Designing a minibinder for a Kangiellaceae DUF4097 domain-containing protein

Valine is the signature residue of this site, recurring in loop after loop beside strands rich in aspartate and glutamate. The target is a DUF4097 domain-containing protein from Kangiellaceae, and the binder has 68 residues, forming two helices and a short tail. All structures and outcomes here are model predictions, so experiments might show something different.

Target sequence: MKTLIYTSAIVALSVFGTASQAEESKSFSQTYDFNATGSVSVENINGSIEVSGWDKDEIALEYVITADNEKDLKRIEVIIDHTDKDFDVEVDFKSSGMFNWGGGSGEVDFVLKVPNKAKLNSIDSVNGAITIVGMHSDVQADAVNGKITIEGSSGDVSADTVNGKIIIRMARLGSSQRIKADSVNGDIAVYAPADSSFKLSSETLNGDLSNDFGIEVDEGEYVGAEMNGSYNGGGASLSFDTVNGDIEILKN

Starting binder: RRRRSKRFREFRDLMRKLRREKKKLKQHIREIRRNGNFTREDILELIERQIRINEIVIALQSFGTFRR

Structure prediction before any mutation:
């Protein structure tokens, strides 16, 4: 058997050939009846999550699994568990080795349309961007290596990443809302209506703070900066923190 | 909540640990600011906490990769 020689020849030819990636993929698309105020969770590892709200009592779920080869593709499983009020999607990577000897390729890119009054209980990805648009109820999004973008929101928001930017654009900011963004290595940009009323707490260790609402920035003598205050007599609770990055609070 | 695989429970445990370490890092930064004193020991602890966060991130990345 000359498997080792054959494998080496294929690798050498690939170096001189086209930069071809013979990707393998698998697509899924399905609609589910769902209560307008139910709870939705999507837990991904590698790949993007896009969620948009619509005015229908149903969820449209689409995903594409992509991997370098069929073997890696077959190790990725998307598990859907749902009721009329609970919709849970999670990605599982089947191990082929002992003692957690993982490796290889693969990602899952999600696109969901959900009732705009549904709660996004947990929208998570380790390595990938999260985009959430037009939700009128609570949103919780967590990433590790990825940007989080939340637009057109009118409910409570919690966005958390480690290495990535957070952008939050509020369509409306009610007096009882709580908006929270937290990073370690990344900037935070938040857009709120000029007629908003809120209390702001914001800080960074290394970076600049700024806002369009006349709230004073306090540069510490030795370390860090903070930006605390109220606008229009207070109201909504805004809390934005990073360690290495800038924070901007902007008028829409 | 339905039953999860062992690997998924490990992933969730790592995410929970990451969230706790991020909270501890930011609490320590706030303590430095409150005390008005930024010592060498504070610098070392901030570095150590960031290292622990990065170790958890590396462990989380193993859940998206496979090898023969």
């Amino acid at each position: 058997m000359k498997t080792l020689i054959y494998t080496s020849a294929i690798v050498a030819l690939s170096v001189f050939g086209t930069a071809s990636q013979a990707e393998e993929s698998k697509s899924f698309s399905q609609t589910y009846d769902f209560n307008a105020t139910g709870s939705v969770s999507v837990e991904n590892i590698n790949g993007s999550i896009e969620v948009s709200g619509w005015d229908k009592d149903e969820i449209a779920l689409e995903y594409v699994i992509t991997a370098d080869n069929e073997k890696d593709l077959k190790r990725i499983e998307v598990i859907i568990d749902h009721t009329d009020k609970d919709f849970d999607v999670e990605v599982d990577f089947k191990s082929s080795g002992m003692f957690n000897w993982g490796g290889g390729s693969g990602e899952v890119d999600f696109v969901l349309k959900v009732p705009n009054k549904a709660k996004l209980n947990s929208i998570d990805s380790v390595n990938g961007a999260i985009t959430i648009v037009g939700m009128h109820s609570d949103v919780q999004a967590d990433a590790v290596n990825g940007k989080i973008t939340i637009e057109g929101s009118s409910g409570d928001v919690s966005a958390d990443t480690v290495n990535g930017k957070i952008i939050i654009r509020m369509a409306r900011l009610g007096s009882s809302q709580r908006i929270k963004a937290d990073s370690v290595n990344g900037d935070i940009a938040v857009y709120a209506p000029a007629d908003s009323s809120f209390k702001l707490s914001s800080e960074t260790l290394n970076g600049d703070l700024s806002n369009d609402f006349g709230i004073e920035v306090d540069e510490g003598e030795y370390v860090g900066a903070e930006m605390n205050g109220s606008y229009n007599g207070g109201g909504a609770s805004l809390s934005f923190d990073t360690v290495n990055g800038d924070i901007e609070i902007l008028k829409n | 909540r339905r039953r999860r695989s062992k690997r998924f429970r490990e992933f969730r445990d790592l995410m929970r640990k990451l969230r706790r370490e991020k909270k501890k890092l930011k609490q320590h930064i706030r303590e430095i600011r409150r005390n008005g004193n930024f010592t060498r020991e504070d610098i070392l602890e901030l570095i150590e906490r960031q290292i622990r966060i990065n170790e958890i991130v590396i462990a989380l990345q193993s859940f998206g990769t496979f090898r023969r």

Each variant is compared with the reference, the best design so far, which changes only where stated. Mutated residues belong to the binder, and the partners they contact belong to the target.

1. Problem: In the first helix, Arg2 forms salt bridges with Asp81 and Glu90, and Leu18 rests on Val144 and Val162; the tail's Arg67 grazes Gly102 and Gly103. Does R2W+L18M+R67I do anything to binding? Solution: Not really, the prediction is neutral. Trp2 finds no lasting partner, Met18 keeps Val162, and Ile67 brushes Trp101. The Arg2 salt bridges seem dispensable.

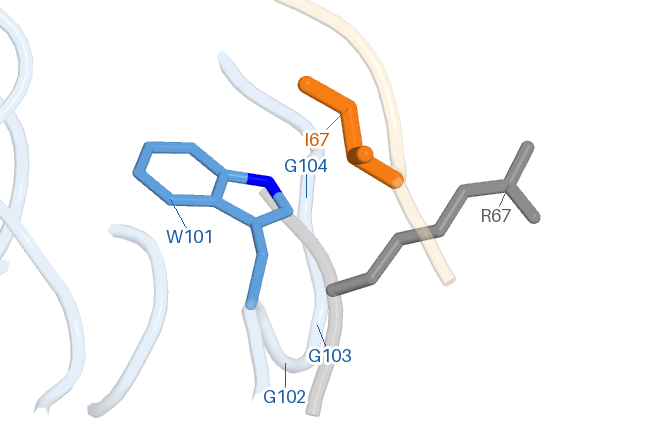
R67I near target Trp101 and Gly102 to Gly104, with the old side chain gray, the new one orange and target residues blue. Throughout, dashed lines are the polar contacts of just the one model drawn; the description keeps to bonds found in a majority of the models.

2. Problem: Arg33, late in the first helix, pairs with Glu226 and hydrogen-bonds to the backbone of Val223 and Gly224. Leu18 and Arg67 sit as before. Tell me whether L18Y+R33T+R67W affects binding. Solution: It seems to: predicted binding weakens. The variant has no reliable placement, so its contacts cannot be read. Tyrosine may be too bulky for the valines, but no mutation is isolated.

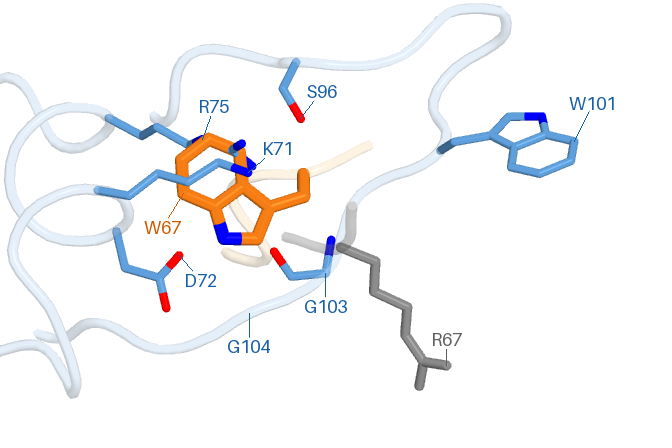
R67W near target Asp72, Arg75 and Trp101, with the variant laid onto the earlier design's pose.

3. Problem: Midway along the first helix, Lys22 pairs with Asp160, bonds to the Thr161 backbone and lies against Val162 and Val184. The terminal Arg68 has no regular partner. Good or bad for binding: K22A+R68N? Solution: Neither, by prediction. Ala22 only skims Val184, and Asn68 stays free. The lysine's charge appears to add little.

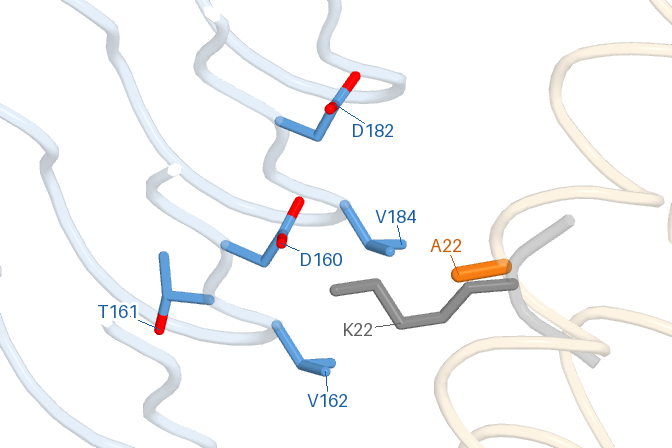
K22A beside target Asp160, Thr161, Val162 and Val184.

4. Problem: Ile32 grazes Val223, the second helix's Leu60 grazes Val126 and Val144, and the tail's Phe66 rests on Arg75, Phe93 and Gly104. Is I32Y+L60M+F66G worth it? Solution: Not for binding; no change is expected. Tyr32 remains marginal, Gly66 gives up the ring's packing, and Met60 settles against both valines, perhaps offsetting that loss.

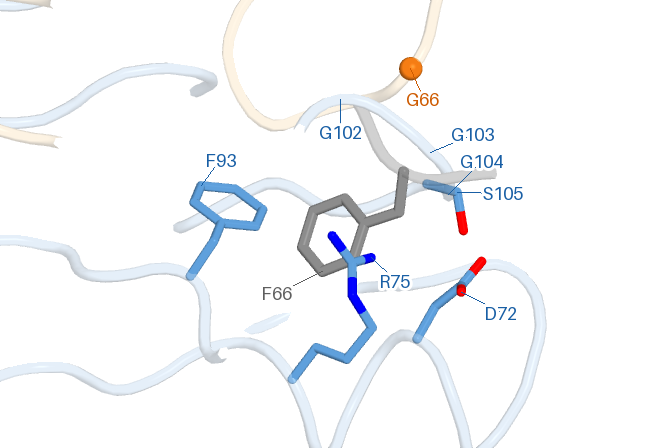
F66G near target Arg75, Phe93, Gly103 and Gly104.

5. Problem: In the first helix, Met15 lies on Val144; Phe66 and Arg67 keep their starting contacts. True or false: M15R+F66Y+R67H would outperform the reference. Solution: True, it is predicted to, and it becomes the reference. Arg15 pairs with Asp142 and bonds to the backbone of Ser125 and Asp142. Tyr66 makes a backbone bond with Gly104, and His67 packs against Gly102. Arginine plausibly suits the acidic strands, though the three mutations share the credit.

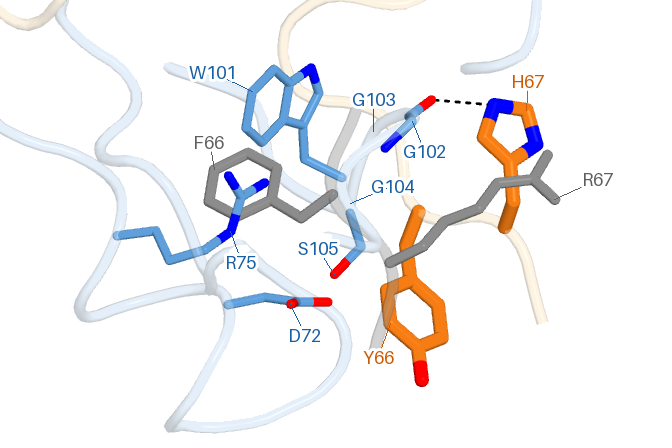
F66Y+R67H near target Arg75, Gly102, Gly104 and Ser105.

6. Problem: Early in the first helix, Phe8 lies against Glu90 and Asp92, and Phe11 against Ile45 and Val126. Does F8R+F11Y do anything to binding? Solution: Yes, it strengthens predicted binding and becomes the reference. Arg8 forms salt bridges with Glu43 and Glu90, while Tyr11 preserves the ring's packing. A positive side chain probably suits those carboxylates better than a nonpolar ring.

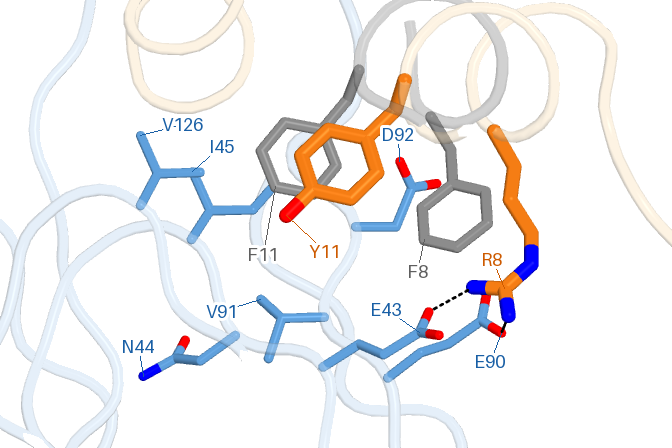
F8R+F11Y beside target Glu43, Ile45, Glu90 and Val126.

7. Problem: Lys22 contacts Thr161, Val162 and Val184. Tyr66 now lies against Arg75, Lys94, Gly103 and Gly104, and Arg68 skims the loop around Ser96. Tell me whether K22M+Y66F+R68N affects binding. Solution: It seems to: predicted binding improves, giving a new reference. Met22 rests on Val184, and Phe66 nestles among Asp72, Arg75, Ile76, Phe93, Gly104 and Ser105. Asn68 stays peripheral, while binder Tyr11 gains a bond to the Asn44 backbone. Better nonpolar packing may explain the gain.

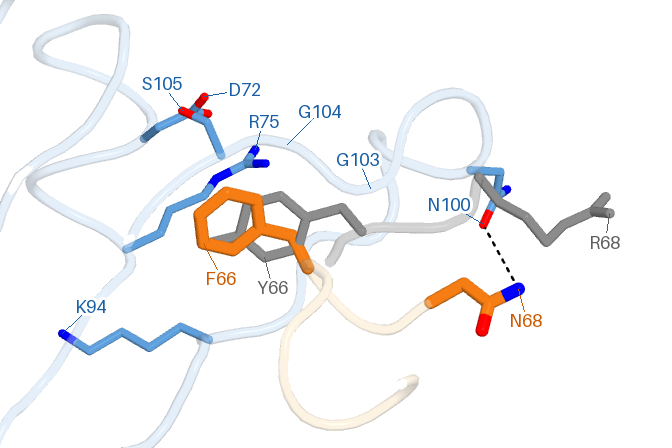
Y66F+R68N near target Asp72, Arg75, Asn100 and Gly104.

8. Problem: Met22 and Phe66 sit as just described. The first helix's Lys26 pairs with Asp182, bonds to the backbone of Ser183 and Asp241, and lies along Asp241 to Val243. Good or bad for binding: M22R+K26L+F66Y? Solution: Bad, the model predicts. Arg22 pairs with Asp160, but Leu26 only packs, and Tyr66 touches just Phe93 and Lys94. The new salt bridge apparently cannot cover the losses.

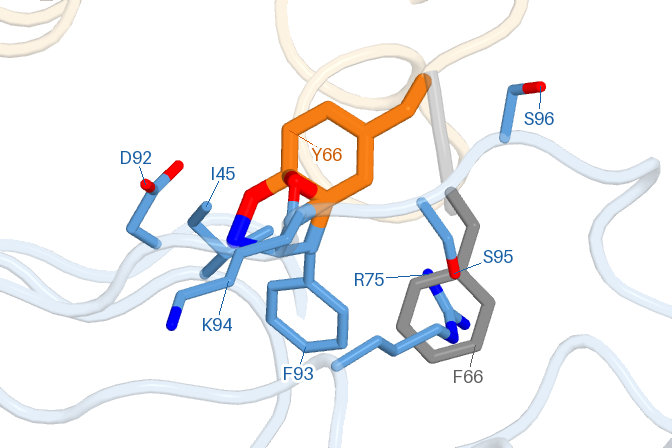
F66Y beside target Arg75, Phe93 and Lys94.

9. Problem: Again Met22 rests on Val184 and Phe66 lies by Arg75 and Phe93. Is M22R+F66Y worth it? Solution: Probably not; binding is predicted to fall. Arg22 again reaches Asp160, but Tyr66 has no lasting contact, and binder Tyr11, Lys26 and Arg33 lose backbone bonds. The previous decline therefore need not have come from K26L.

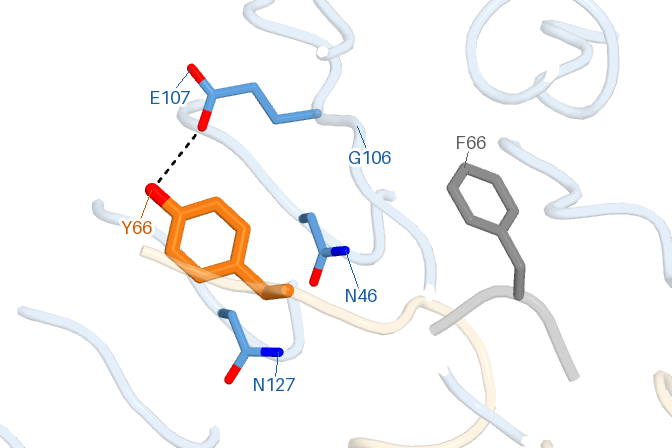
F66Y near target Asn46, Gly106, Glu107 and Asn127, with the old binder laid onto the new pose.

10. Problem: Lys26 pairs with Asp182, Phe66 lies by Arg75, and the second helix's Gln61 skims Phe16, Val126, Asn127 and Asn145. True or false: K26L+Q61E+F66Y would outperform the reference. Solution: False, the two are predicted to tie. Leu26 packs on Asp182 and Asp241, Tyr66 moves to Asn100, and Glu61 hydrogen-bonds to Asn145, which may compensate. Tyrosine at 66 is thus tolerable in some combinations.

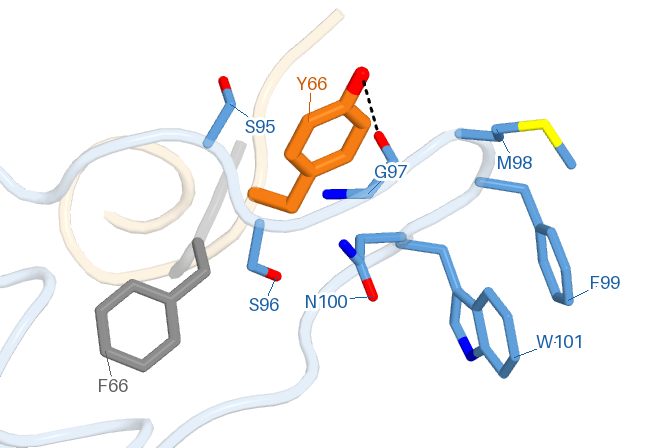
F66Y beside target Ser96, Asn100 and Trp101.

11. Problem: Arg3, near the binder's start, has no regular partner. Arg15 lies against Asp124 and Asp142 and bonds to the backbone of Ser125 and Asp142; Leu60 rests on Val126. Does R3M+R15M+L60M do anything to binding? Solution: Yes, it greatly weakens predicted binding. Met3 stays free and Met60 keeps Val126, but Met15 trades the polar network for Val144. Since L60M was tolerated in variant 4, R15M is the likeliest cause.

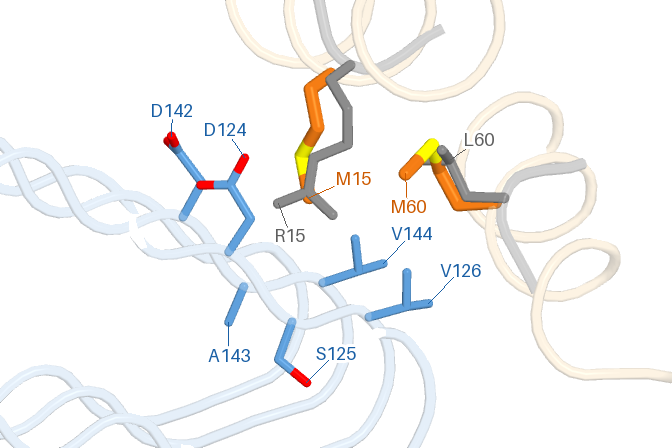
R15M+L60M beside target Asp124, Ser125, Val126, Asp142 and Val144.

12. Problem: Met22 rests on Val184, and Phe38, in the loop between the helices, on Ile5 and Val223. Tell me whether M22R+F38P affects binding. Solution: It doesn't appear to in the model. Arg22 now pairs with Asp182 and packs on Val162 and Val184, while Pro38 meets Tyr222 and Val223. Arginine at 22 can evidently fit, so it may not explain the earlier declines by itself.

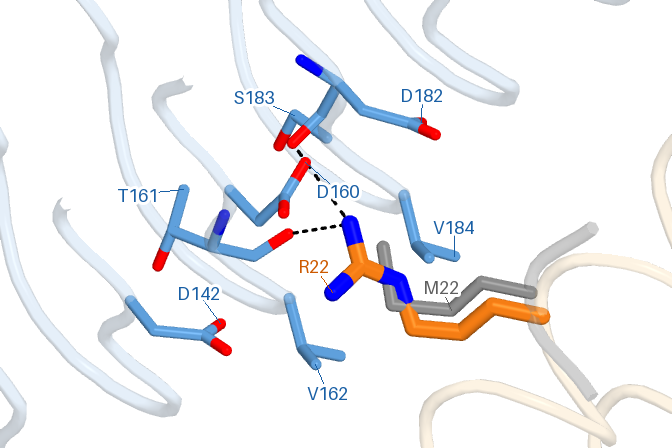
M22R beside target Thr161, Val162, Asp182 and Val184.

13. Problem: Lys26 holds Asp182 and the nearby backbone, Ile29 covers Leu205 and Val243, and Asn68 brushes Ser96 and Asn100. Good or bad for binding: K26P+I29V+N68F? Solution: Bad, by prediction. Pro26 keeps only Asp241 and Val29 only Leu205, although Phe68 reaches Phe99 and Trp101. Proline lacks the amide hydrogen a helix needs and may distort this stretch, while valine has less reach than isoleucine.

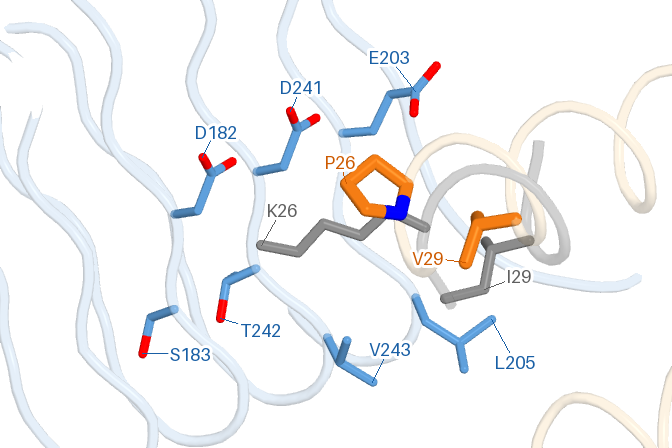
K26P+I29V beside target Asp182, Leu205, Asp241 and Val243.

14. Problem: Along the first helix, Arg7 pairs with Asp92, Lys26 with Asp182, and Arg33 with Glu226. Is R7D+K26H+R33L worth it? Solution: Not for binding; no change is expected. Asp7 faces the like-charged Asp92, His26 hydrogen-bonds to Glu203 and the Ser183 backbone, and Leu33 packs on Gly224 and Glu226. The contacts do not readily explain why losing these salt bridges costs so little.

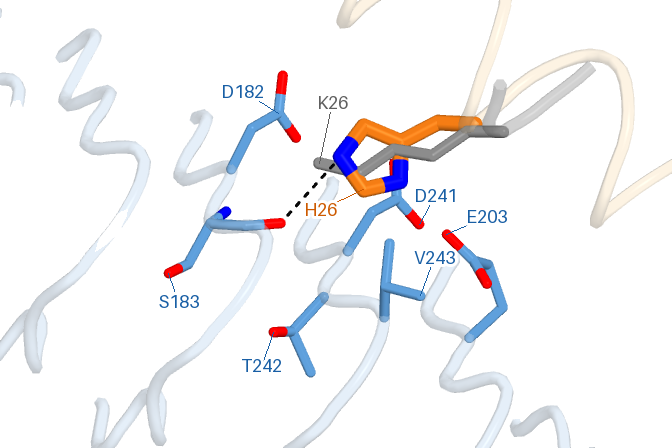
K26H beside target Asp182, Ser183, Glu203 and Asp241.

15. Problem: Arg7 pairs with Asp92, Arg8 bridges Glu43 and Glu90 and bonds to the Val91 backbone, and His67 grazes Ser95 and Ser96. True or false: R7L+R8K+H67Q would outperform the reference. Solution: False, it is predicted to do far worse. The binder shifts, Leu7 and Gln67 make only glancing contact, and Lys8 keeps Glu43 and Val91 but loses Glu90. Arginine's broader charged group may be needed to span both glutamates.

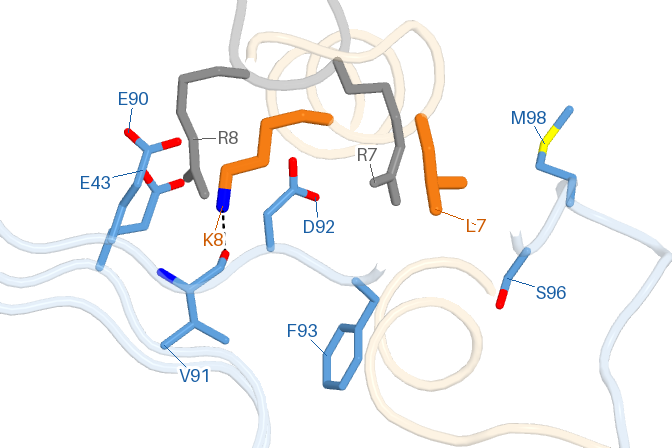
R8K+R7L beside target Glu43, Glu90, Val91 and Asp92.

16. Problem: On the second helix, Leu46 skims Leu205, Leu60 rests on Val126, and Phe63 on Ile45. Does L46M+L60S+F63L do anything to binding? Solution: Yes, predicted binding drops sharply. Met46 packs against Leu205, but Ser60 and Leu63 scarcely reach their partners. The smaller side chains probably leave the nonpolar patch at Ile45 and Val126 poorly covered.

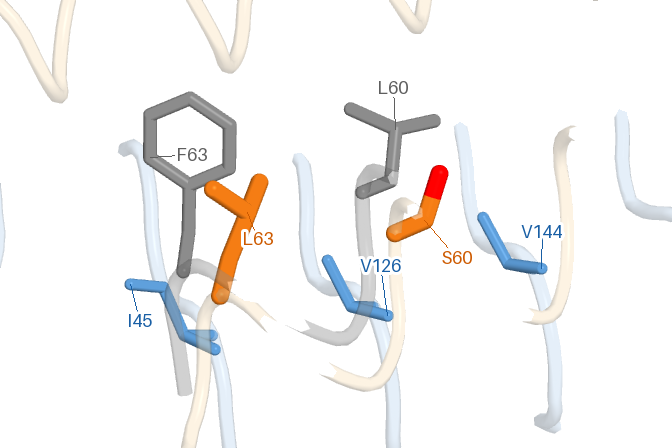
F63L+L60S beside target Ile45, Val126 and Val144.

17. Problem: Arg8 bridges Glu43 and Glu90, the first helix's Arg30 pairs with Glu203, and Phe66 lies by Arg75 and Phe93. Tell me whether R8K+R30N+F66Q affects binding. Solution: It seems to: modelled binding weakens. The binder shifts, Lys8 again loses the Glu90 salt bridge, Asn30 only grazes Glu203, and Gln66 makes just a backbone bond with Gly103. R8K is a recurring suspect, but any of these losses could contribute.

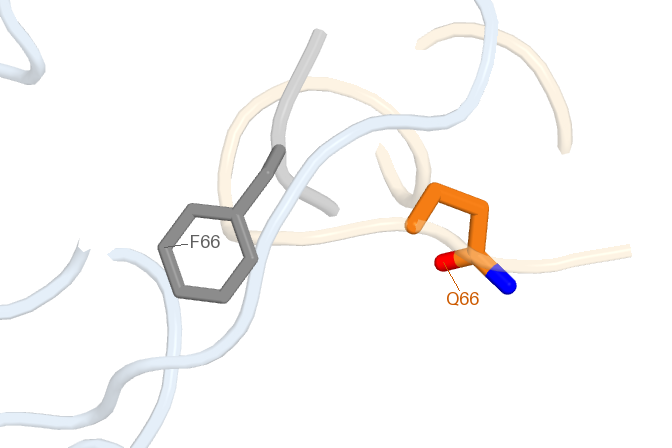
F66Q with the old binder laid onto the new pose and no target residue close enough to draw.

18. Problem: Near the first helix's start, Arg4 pairs with Glu77 and touches Ile79. Leu18 rests on Val162, and Arg33 holds Glu226 and the nearby backbone. Good or bad for binding: R4H+L18Y+R33A? Solution: Very bad, the model predicts. No dependable pose emerges, as in variant 2. Both combine L18Y with a small residue at 33; because Leu33 was tolerated, crowding by tyrosine is the more tempting explanation, though unproven.

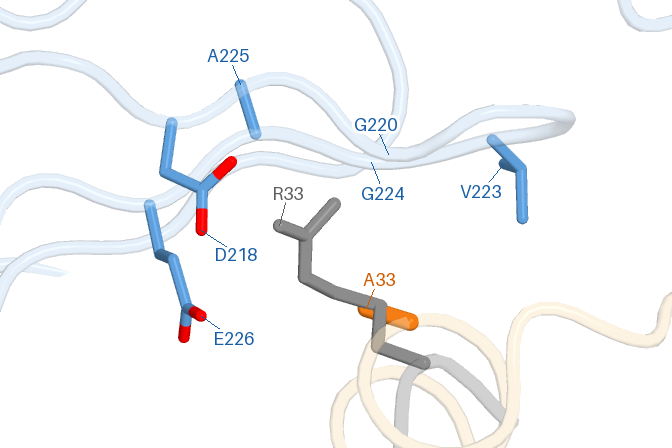
R33A near target Asp218, Val223, Gly224 and Glu226.

The best design is variant 7, which differs from the start by F8R+F11Y+M15R+K22M+R67H+R68N. It is predicted to bind far better than the start, with a confidently modelled interface.

Final binder: RRRRSKRRREYRDLRRKLRREMKKLKQHIREIRRNGNFTREDILELIERQIRINEIVIALQSFGTFHN

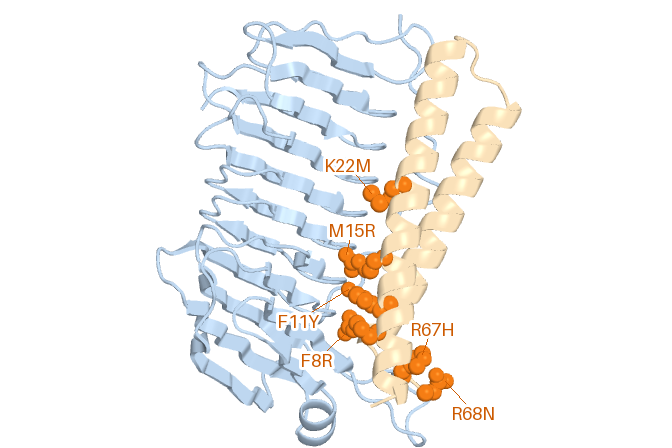
The final complex, with the target pale blue, the binder pale orange and the side chains that differ from the start as orange spheres.

The predictions favor a binder that lays positive side chains over the acidic strands and nonpolar ones over the valine loops, although no mutation was tested alone. The strongest case is for arginine at binder position 8, facing target Glu43 and Glu90, and at 15, facing Asp142 and the Ser125 backbone. Target Ile45 and Val126 seem to want substantial cover: an aromatic ring at 11, leucine or methionine at 60, and phenylalanine at 63. Leucine or methionine suits 18, against Val162, and isoleucine suits 29, against Leu205 and Val243.

Met22, Lys26, Arg33 and Phe66 contact the target in the best design, but each can be replaced in some combination without predicted loss. The predictions argue against lysine at 8, methionine at 15, tyrosine at 18, proline at 26, and shrinking 60 and 63 together.